Interviewer: Let's open on a methionine. It lies in a surface strand with other methionines close by, on a copper chaperone, PCu(A)C, from a Dadabacteria bacterium; proteins of this family use methionine and histidine to hold copper. The sequence may be only one domain of the protein.
The target sequence: MRKRLLFLLLFFLLPAPLAHGEGISVKDPWVRQNPPGTSVTAAYMVIENPGADDELLGISCACAREASIHVIEMKEDSDSMVMREVPSIAVPSGASLALSPGGTHVMLMGLSGDMDKSVVLELEFRSGARISVTAPVLSPKAARKHDHH
The binder is a nanobody, a single antibody domain with three variable loops, CDR1 to CDR3.
The starting binder: QVQLVESVGGLVQPGDSLRLSCAASGPNFDNYIMAWFRQVPGKEREFVSHISVDGKTKYADSVEGRFTISRDSAKRTVYLQMNTLAPEDTAAYYCAAVDPHLPADEFWLFWESWGQGTLVTVSS

Here is the predicted structure of the unmutated complex.
């Protein structure tokens, strides 16, 4: 007498996708390595916003005394560009906002002499979201390799 | 990525002239905006001049009328002719390059490629 026990395979019913964190995310954060004798640098990243309209109010780093958001503007009737400090930058619903060399960026000023190989950046948004990311300190050449494709 | 090598600088007297050159290697020399910067120890790197792909030039106020930037595509070289040199022109001089999709800003932060620097000393 062989009765094979039929093991009913209990399907692991994964719950329907949890409504999990559709908030802002930060990708590819990095800080430019400053040349010797300089006390200013910039932070770069890509901010992804799948949610409602929001606004980046600022970034801070223990590595710097202060930080400010800058945009690049073309002077009217000129080949010249200028940096302009802004109090905030919009991050519209569905946006992928790049903070990149030659574009919108965060200036880090009053750098300590002891900047590590990476730093923690704290982002604050108008919605009240606060995001902490670890950013490597890279040369522009190293940053290109890091972002490879 | 363009690689840059400056000529040997020098020790000169006030009122003298000196010409720096910067040899570029790598592809696409004609596609870069080229510049000269200088740095005195303990100070931020300072804009001197840049020249766009189409030959437009810009100068810092402190050097305008005395310095001339130029480029030679056949030799893949950028030059800085420095006339009427004064002790305040003493610095390490750096050649720099940036892709034209980026702003050619007077602030050094946006410049991507740099030479090793060359010392120019104007005796007092």
């Amino acid at each position: 007498m062989r009765k094979r026990l039929l093991f009913l395979l209990l399907f692991f019913l994964l719950p329907a996708p949890l409504a999990h964190g559709e908030g802002i995310s930060v990708k590819d954060p990095w800080v430019r390595q400053n040349p010797p004798g300089t006390s200013v640098t910039a932070a770069y990243m890509v901010i992804e916003n799948p949610g409602a309209d929001d606004e980046l109010l600022g970034i801070s780093c223990a590595c710097a005394r202060e930080a400010s958001i800058h945009v690049i503007e073309m002077k009217e009737d000129s080949d010249s560009m200028v940096m302009r400090e802004v109090p905030s930058i919009a991050v519209p619903s569905g946006a992928s906002l790049a903070l990149s060399p030659g574009g919108t960026h965060v200036m880090l000023m009053g750098l300590s002499g002891d900047m590590d190989k990476s730093v923690v950046l704290e982002l604050e948004f108008r919605s009240g979201a606060r995001i902490s990311v670890t950013a490597p300190v890279l040369s522009p050449k190293a940053a290109r390799k890091h972002d490879h494709h | 990525q363009v690689q840059l090598v400056e000529s040997v600088g020098g020790l000169v007297q006030p009122g003298d002239s000196l010409r720096l050159s910067c040899a570029a290697s790598g592809p696409n020399f004609d596609n870069y905006i080229m510049a000269w910067f200088r740095q005195v120890p303990g100070k931020e790197r300072e804009f001197v001049s840049h020249i766009s792909v189409d030959g437009k030039t810009k100068y810092a106020d402190s050097v305008e009328g005395r310095f001339t930037i130029s480029r030679d595509s056949a030799k893949r070289t950028v030059y800085l002719q420095m006339n009427t040199l004064a002790p305040e022109d003493t610095a390490a001089y750096y050649c720099a390059a940036v892709d034209p999709h980026l702003p050619a800003d007077e602030f050094w932060l946006f410049w991507e490629s740099w030479g090793q620097g060359t010392l120019v000393t104007v005796s007092s």
Where is that methionine, and what surrounds it?

Designer: It is the target's Met83. Met81 and Met107 lie in strands nearby, and the wider site adds Pro35 and Thr38 in a loop, Asp79 in another, and Arg144 on a helix. So there is a greasy, sulfur-rich middle with charged spots around it. Everything here, structures and outcomes alike, is computed; nothing has been measured at the bench. Numbering simply counts along each chain, not by an antibody scheme. The starting binder has no reliable docked arrangement, so its contacts can't be read yet.

Interviewer: The first round takes lysine 58 to tyrosine, in the binder's CDR2. Does it bring about stronger binding than the baseline?

Designer: No, binding is predicted to weaken, and the starting design stays the baseline. The mutation trades a positive charge for a neutral aromatic ring. Neither version docks reliably in the model, so the contacts can't say why that matters.

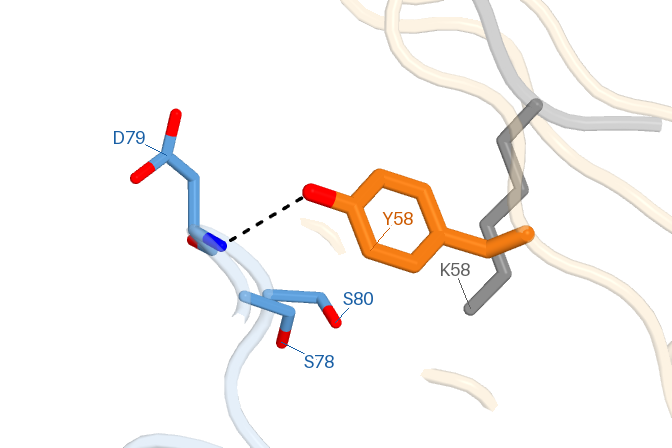
Binder mutation lysine 58 to tyrosine, with the old side chain in gray, the new one in orange and the target's Ser78, Asp79 and Ser80 in blue. Throughout, dashed lines are the polar contacts of just the one model drawn; the text follows the consensus of the predictions, so the two can differ.

Interviewer: Next is tryptophan 108 to leucine, in the binder's CDR3. Is predicted binding to the target enhanced?

Designer: Yes, enhanced, and this mutation is carried forward into the baseline. Before it, Trp108 has no dependable position. Afterwards the model settles, with binder Leu108 resting against the target's Pro35 and Thr38. A likely reason is size: leucine stays greasy but is less bulky than tryptophan, which may suit this small patch better.

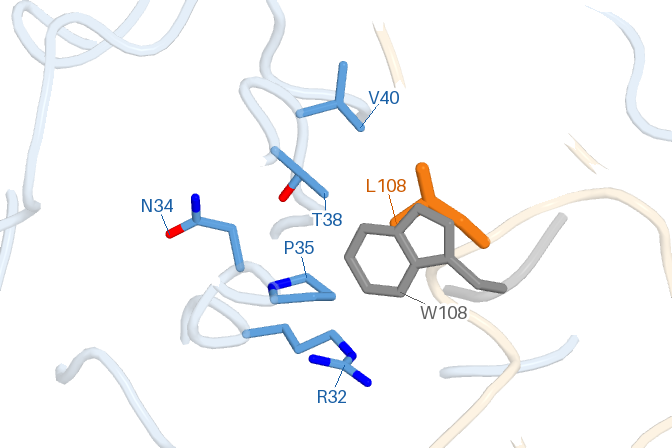
Binder mutation tryptophan 108 to leucine, with the target's Arg32, Asn34, Pro35, Thr38 and Val40.

Interviewer: Now four CDR3 mutations together: histidine 101 to serine, proline 103 to histidine, aspartate 105 to valine and phenylalanine 107 to glycine. Is the variant predicted to improve on the baseline?

Designer: No, it is a large step backward, and the baseline stands. In the baseline, binder Pro103 leans on the target's Met81, and Phe107 lies against Met83 and Met107. His101 only grazes Arg144, and Asp105 only grazes Met81. With all four changed, the docked arrangement is no longer reliable. Replacing Phe107 with glycine removes a whole greasy side chain from the methionines, which probably hurts, but the four changes share the blame.

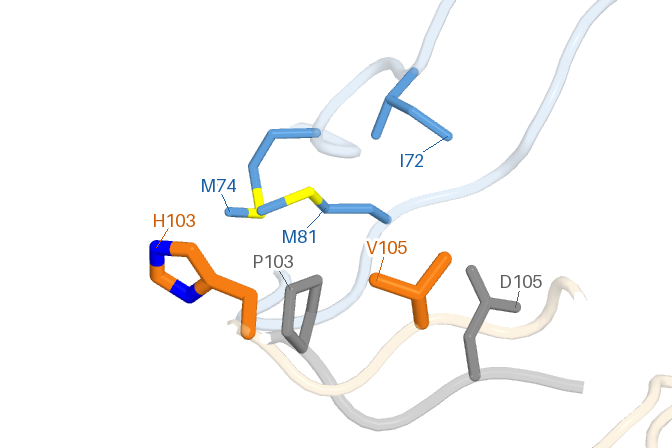
Binder mutations proline 103 to histidine and aspartate 105 to valine, with the target's Ile72, Met74 and Met81.

Interviewer: Tryptophan 111 to glutamine, also in CDR3. Would swapping the baseline for this variant improve the predicted hit?

Designer: No, it's a severe setback, so Trp111 stays. The baseline's contact here is a hydrogen bond from the binder's backbone at Trp111 to the target's Arg32. Glutamine has a backbone too, so that contact alone doesn't explain why the side chain matters so much. What is clear is that the variant loses its dependable docking.

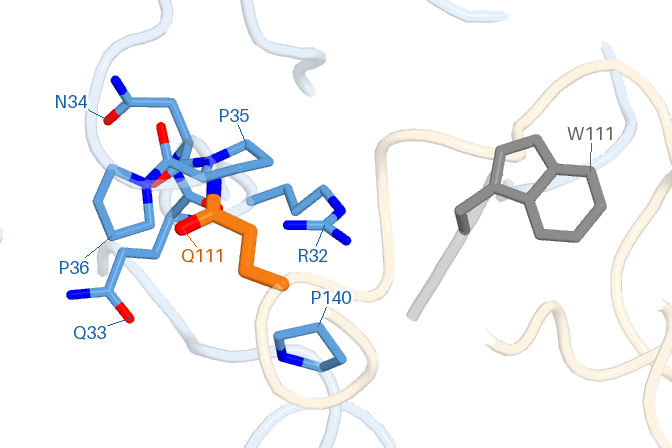
Binder mutation tryptophan 111 to glutamine, laid onto the earlier design's pose, with the target's Arg32, Gln33, Asn34, Pro35, Pro36 and Pro140.

Interviewer: This round combines aspartate 99 to asparagine, leucine 102 to glycine, tryptophan 111 to tyrosine and glutamate 112 to proline, all in CDR3. Is it worth pursuing for binding?

Designer: No, it is predicted to bind far worse, and the baseline is kept. There, binder Glu112 rests on the target's Pro140 and forms a salt bridge with Arg144. Asp99 lies at the edge of Arg144, Leu102 just reaches Pro101 and Gly102, and Trp111 makes its backbone bond to Arg32. None of this can be placed with confidence in the variant. Proline carries no charge, so the pairing with Arg144 can't survive; that is a plausible part of the loss, though not a proven one among four changes.

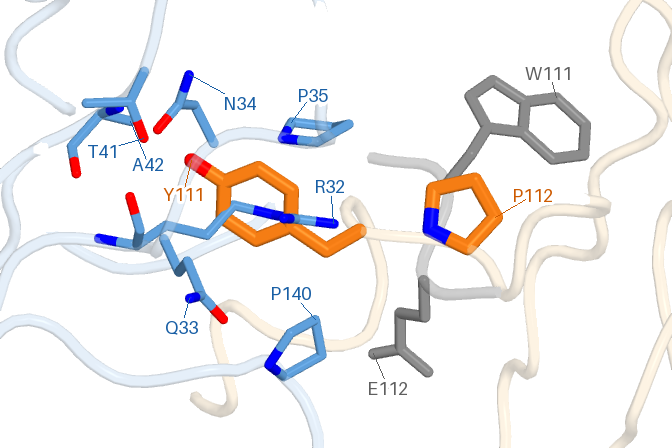
Binder mutations tryptophan 111 to tyrosine and glutamate 112 to proline, laid onto the earlier design's pose, with the target's Arg32, Gln33, Asn34, Pro35, Thr41, Ala42 and Pro140.

Interviewer: Another CDR3 group: histidine 101 to proline, leucine 102 to proline, leucine 108 to aspartate and tryptophan 111 to tyrosine. Does it bring stronger binding than the baseline?

Designer: No, predicted binding weakens greatly, and the baseline is unchanged. Binder Leu108 gives up its place against the target's Pro35 and Thr38, and the light contacts of His101 and Leu102 and the backbone bond at Trp111 can't be placed either. A charged aspartate is a poor match for a greasy patch, which may contribute, but the mutations aren't separated.

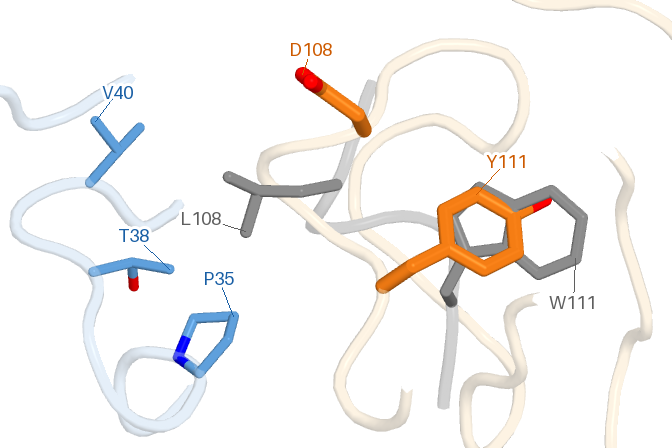
Binder mutations leucine 108 to aspartate and tryptophan 111 to tyrosine, with the target's Pro35, Thr38 and Val40.

Interviewer: Back to CDR2, with serine 52 to arginine. Is predicted binding enhanced?

Designer: Yes, enhanced, and Arg52 joins Leu108 in the baseline. The puzzle is that neither the old serine nor the new arginine holds a lasting contact with the target in this model. The mutation adds a long, positively charged side chain, but the contacts don't explain the gain.

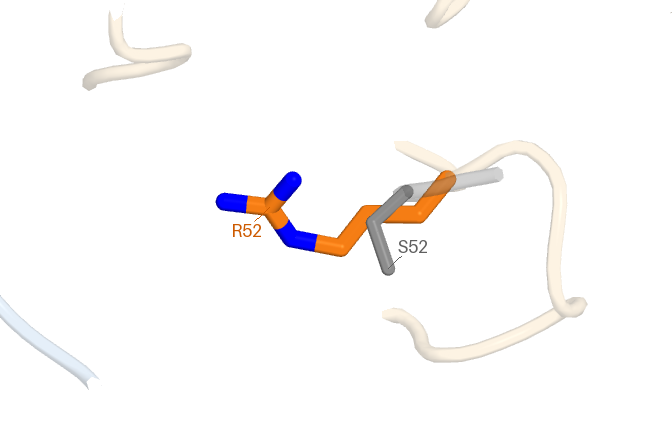
Binder mutation serine 52 to arginine, with no target residue close enough to be drawn.

Interviewer: Four in CDR3 again: phenylalanine 107 to methionine, leucine 108 to methionine, leucine 109 to aspartate and glutamate 112 to tyrosine. Is this predicted to improve on the baseline?

Designer: No, it's a big step backward, and nothing is carried forward. Binder Leu109 sits among the target's Arg32, Val40, Thr41, Ala42 and Met107 in the baseline, and its backbone bonds to Arg32. Phe107 covers Met83, Leu108 touches Pro35, Thr38 and Val40, and Glu112 pairs with Arg144 beside Pro140. The variant has no trustworthy docking. Putting a charge at 109, in mostly greasy surroundings, is a likely weakness, but it isn't tested alone.

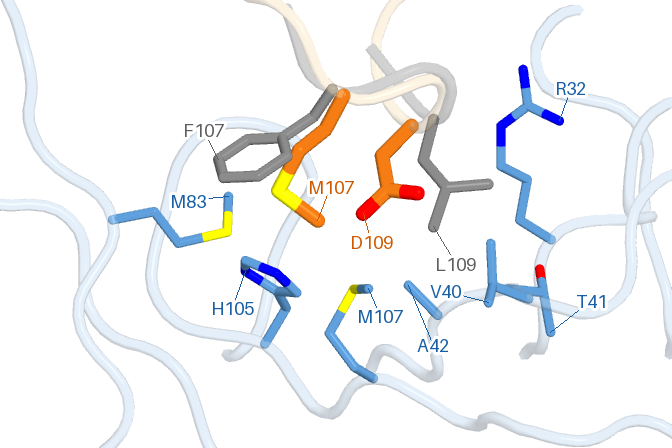
Binder mutations leucine 109 to aspartate and phenylalanine 107 to methionine, laid onto the earlier design's pose, with the target's Arg32, Val40, Thr41, Ala42, Met83, His105 and Met107.

Interviewer: A single mutation, alanine 104 to valine in CDR3. Would swapping it in improve the predicted hit?

Designer: No, it's a large setback, and Ala104 stays. That alanine has no lasting contact with the target, and the valine version can't be docked with confidence. Valine is only somewhat larger and just as greasy, so the contacts leave the size of the drop unexplained.

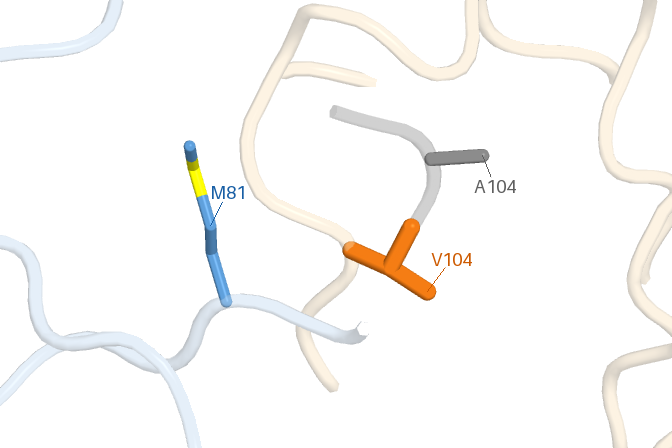
Binder mutation alanine 104 to valine, with the target's Met81.

Interviewer: Its neighbor next, proline 103 to valine. Worth pursuing for binding?

Designer: No, it is predicted to bind far worse, so the baseline keeps Pro103. The proline lies against the target's Met81, and that contact can't be relied on with valine. Both side chains are greasy, so polarity isn't the answer, and the contacts don't supply another.

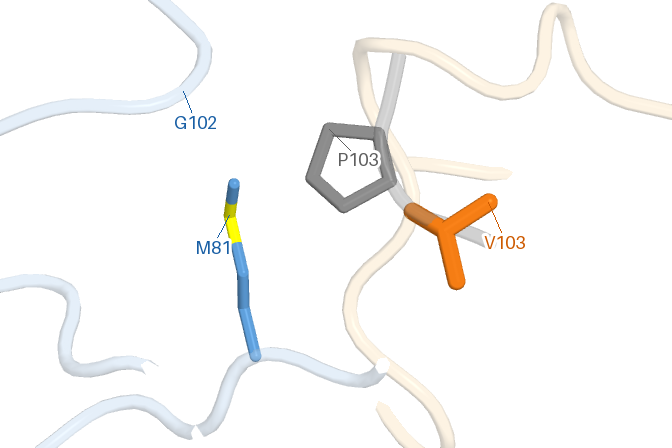
Binder mutation proline 103 to valine, with the target's Met81 and Gly102.

Interviewer: Histidine 101 to serine appeared earlier in a group. Here it is alone. Does binding get stronger?

Designer: No, it is predicted to weaken severely, and His101 remains. The histidine makes only slight contact with the target's Arg144, and serine is too small to fill the same space. Losing so light a touch hardly accounts for so large a drop, so the cause stays open.

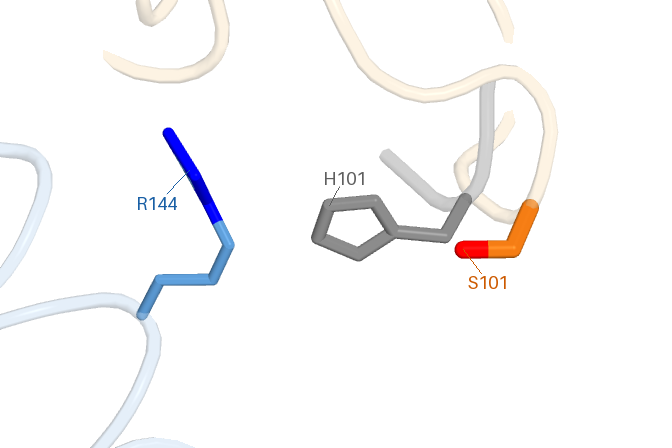
Binder mutation histidine 101 to serine, with the target's Arg144.

Interviewer: Leucine 108 to threonine, then. Is predicted binding enhanced?

Designer: No, diminished, though less drastically, and Leu108 stays. This time the docking holds. Binder Thr108 keeps Thr38 of the target but lets go of Pro35 and Val40. Elsewhere, binder Leu109 leaves Arg32 and Glu112 leaves Pro140, while Arg52 gains a hydrogen bond to the backbone of Asp79, Pro103 meets Ile72 and Phe110 meets His105. Those gains evidently don't compensate. Threonine is smaller and more polar than leucine, which probably suits Pro35 and Val40 less well.

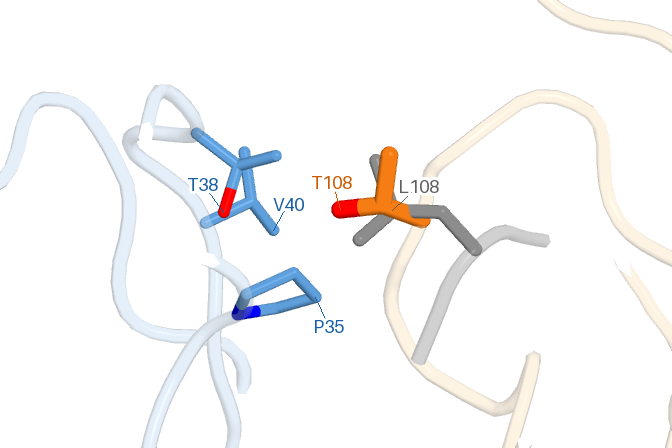
Binder mutation leucine 108 to threonine, with the target's Pro35, Thr38 and Val40.

Interviewer: This round joins lysine 56 to arginine in CDR2 with alanine 104 to valine, aspartate 105 to glycine and phenylalanine 107 to histidine in CDR3. Is it predicted to improve on the baseline?

Designer: Yes, a large improvement, and all four become part of the baseline. Binder Arg56 forms a salt bridge with the target's Asp79, where Lys56 had no lasting contact. Arg52 now reaches Asp79 as well, through a salt bridge and a hydrogen bond to its backbone. Val104 and Met81 bond backbone to backbone, Gly105 still just grazes Met81, and His107 lies against both Met83 and Met107. There are costs: Leu102 leaves Pro101, and Lys58 ends up near Lys75, a like charge. The paired opposite charges at Asp79 are a sensible partial explanation, but the credit belongs to the group. Valine 104 alone does badly, so its value seems to depend on its company.

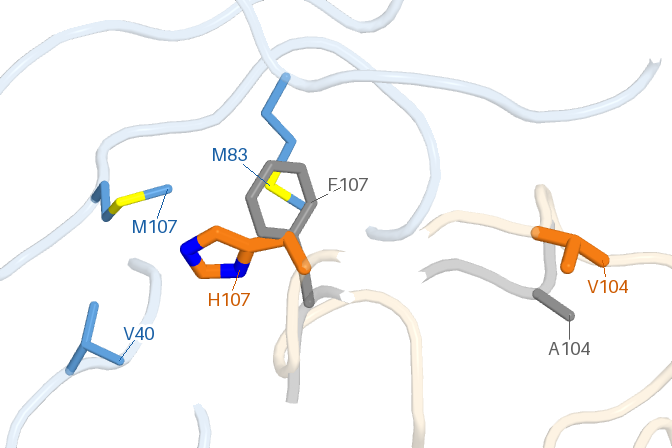
Binder mutations phenylalanine 107 to histidine and alanine 104 to valine, with the target's Val40, Met83 and Met107.

Interviewer: Over to CDR1, with asparagine 28 to aspartate. Would it improve the predicted hit?

Designer: No, it's a lateral change, and the baseline keeps Asn28. Neither side chain holds a contact with the target, so the added negative charge probably has nothing close by to act on.

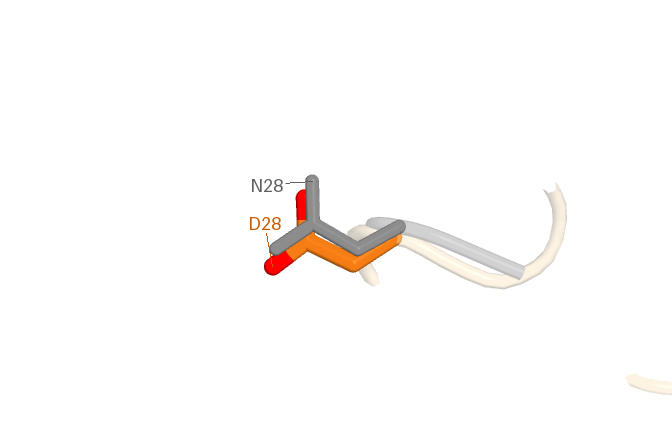
Binder mutation asparagine 28 to aspartate, with no target residue close enough to be drawn.

Interviewer: Isoleucine 33 to valine, also in CDR1. Worth pursuing for binding?

Designer: Not for binding; the prediction is essentially unchanged, and Ile33 stays. It is a small trim of one greasy side chain to another, at a position without lasting target contact in either version.

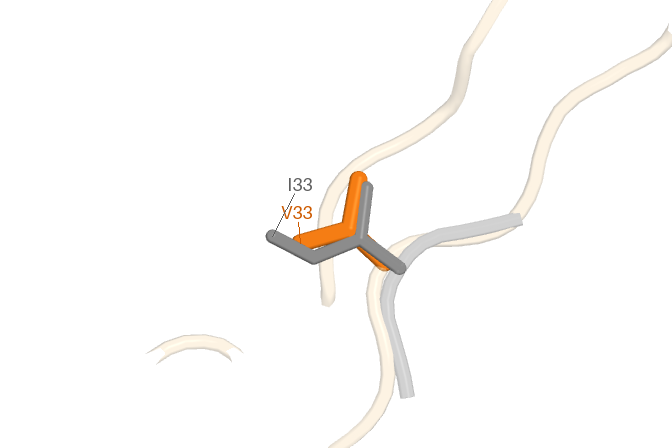
Binder mutation isoleucine 33 to valine, with no target residue close enough to be drawn.

Interviewer: Now arginine 56 to tyrosine and lysine 58 to isoleucine in CDR2, with proline 103 to aspartate and glycine 105 to leucine in CDR3. Does this bring stronger binding than the baseline?

Designer: No, binding is predicted to weaken greatly, and the baseline holds. Binder Tyr56 still lies against the target's Asp79 but can't form Arg56's salt bridge, a probable part of the loss. Ile58 skims Asp79 and is free of the like charge at Lys75. Asp103 keeps Met81 but not Gly102, and Leu105 gains Ile72 and a fuller contact with Met81. Meanwhile Leu109 leaves Met83, and Phe110 leaves Ile72 and Met81. The four effects can't be separated.

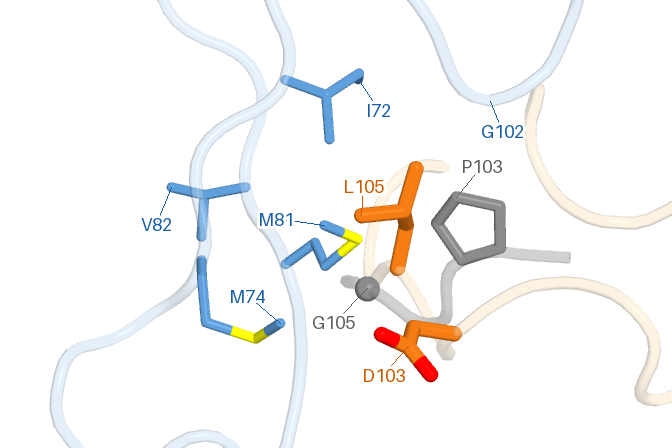
Binder mutations proline 103 to aspartate and glycine 105 to leucine, with the target's Ile72, Met74, Met81, Val82 and Gly102.

Interviewer: So which design comes out best overall?

Designer: The baseline carrying leucine 108, arginine 52, arginine 56, valine 104, glycine 105 and histidine 107. It is predicted to be far better than the start, and its docked arrangement is now a confident one.
The best design: QVQLVESVGGLVQPGDSLRLSCAASGPNFDNYIMAWFRQVPGKEREFVSHIRVDGRTKYADSVEGRFTISRDSAKRTVYLQMNTLAPEDTAAYYCAAVDPHLPVGEHLLFWESWGQGTLVTVSS

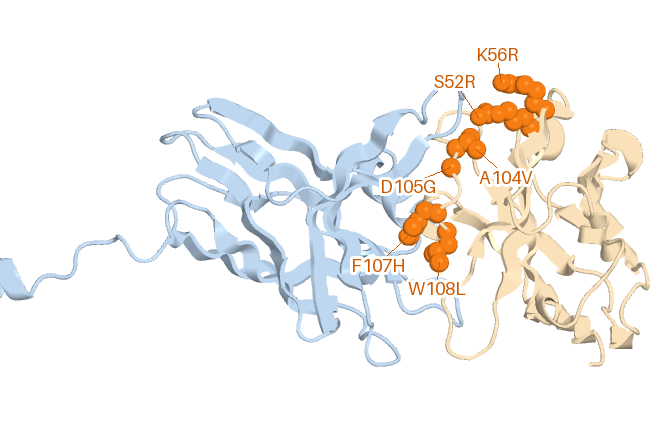
The whole final complex, with the target in pale blue, the binder in pale orange and the side chains that differ from the start as orange spheres.

Interviewer: What does this target want from a binder?

Designer: The predictions favor a greasy CDR3 center with charges placed around it. At 108, leucine does better than tryptophan or threonine, each compared singly, against the target's Pro35 and Val40. Leu109 and Phe110 fill the strand surface around Met83; aspartate at 109 fails, but only in a group, and 110 is never varied. At 107, histidine belongs to the winning group, while glycine and methionine appear only in losing ones.

Around that center, positive side chains at 52 and 56 suit Asp79, Glu112 suits Arg144, and Glu106, never varied, pairs with Lys75. Arginine 52 helps on its own; the evidence for 56 and 112 comes from groups.

Keep His101, Pro103 and Trp111: single changes to serine, valine and glutamine are each predicted to be very costly, for reasons the contacts don't settle. Treat valine 104 as good only in the right company. Lys58 sits uneasily near Lys75, yet neither replacement helps: tyrosine fails alone in the starting design, and isoleucine fails in a group. The mutations tried at 28 and 33 in CDR1 offer nothing either way. Above all, avoid putting a charge into the greasy center or removing one that has an opposite partner.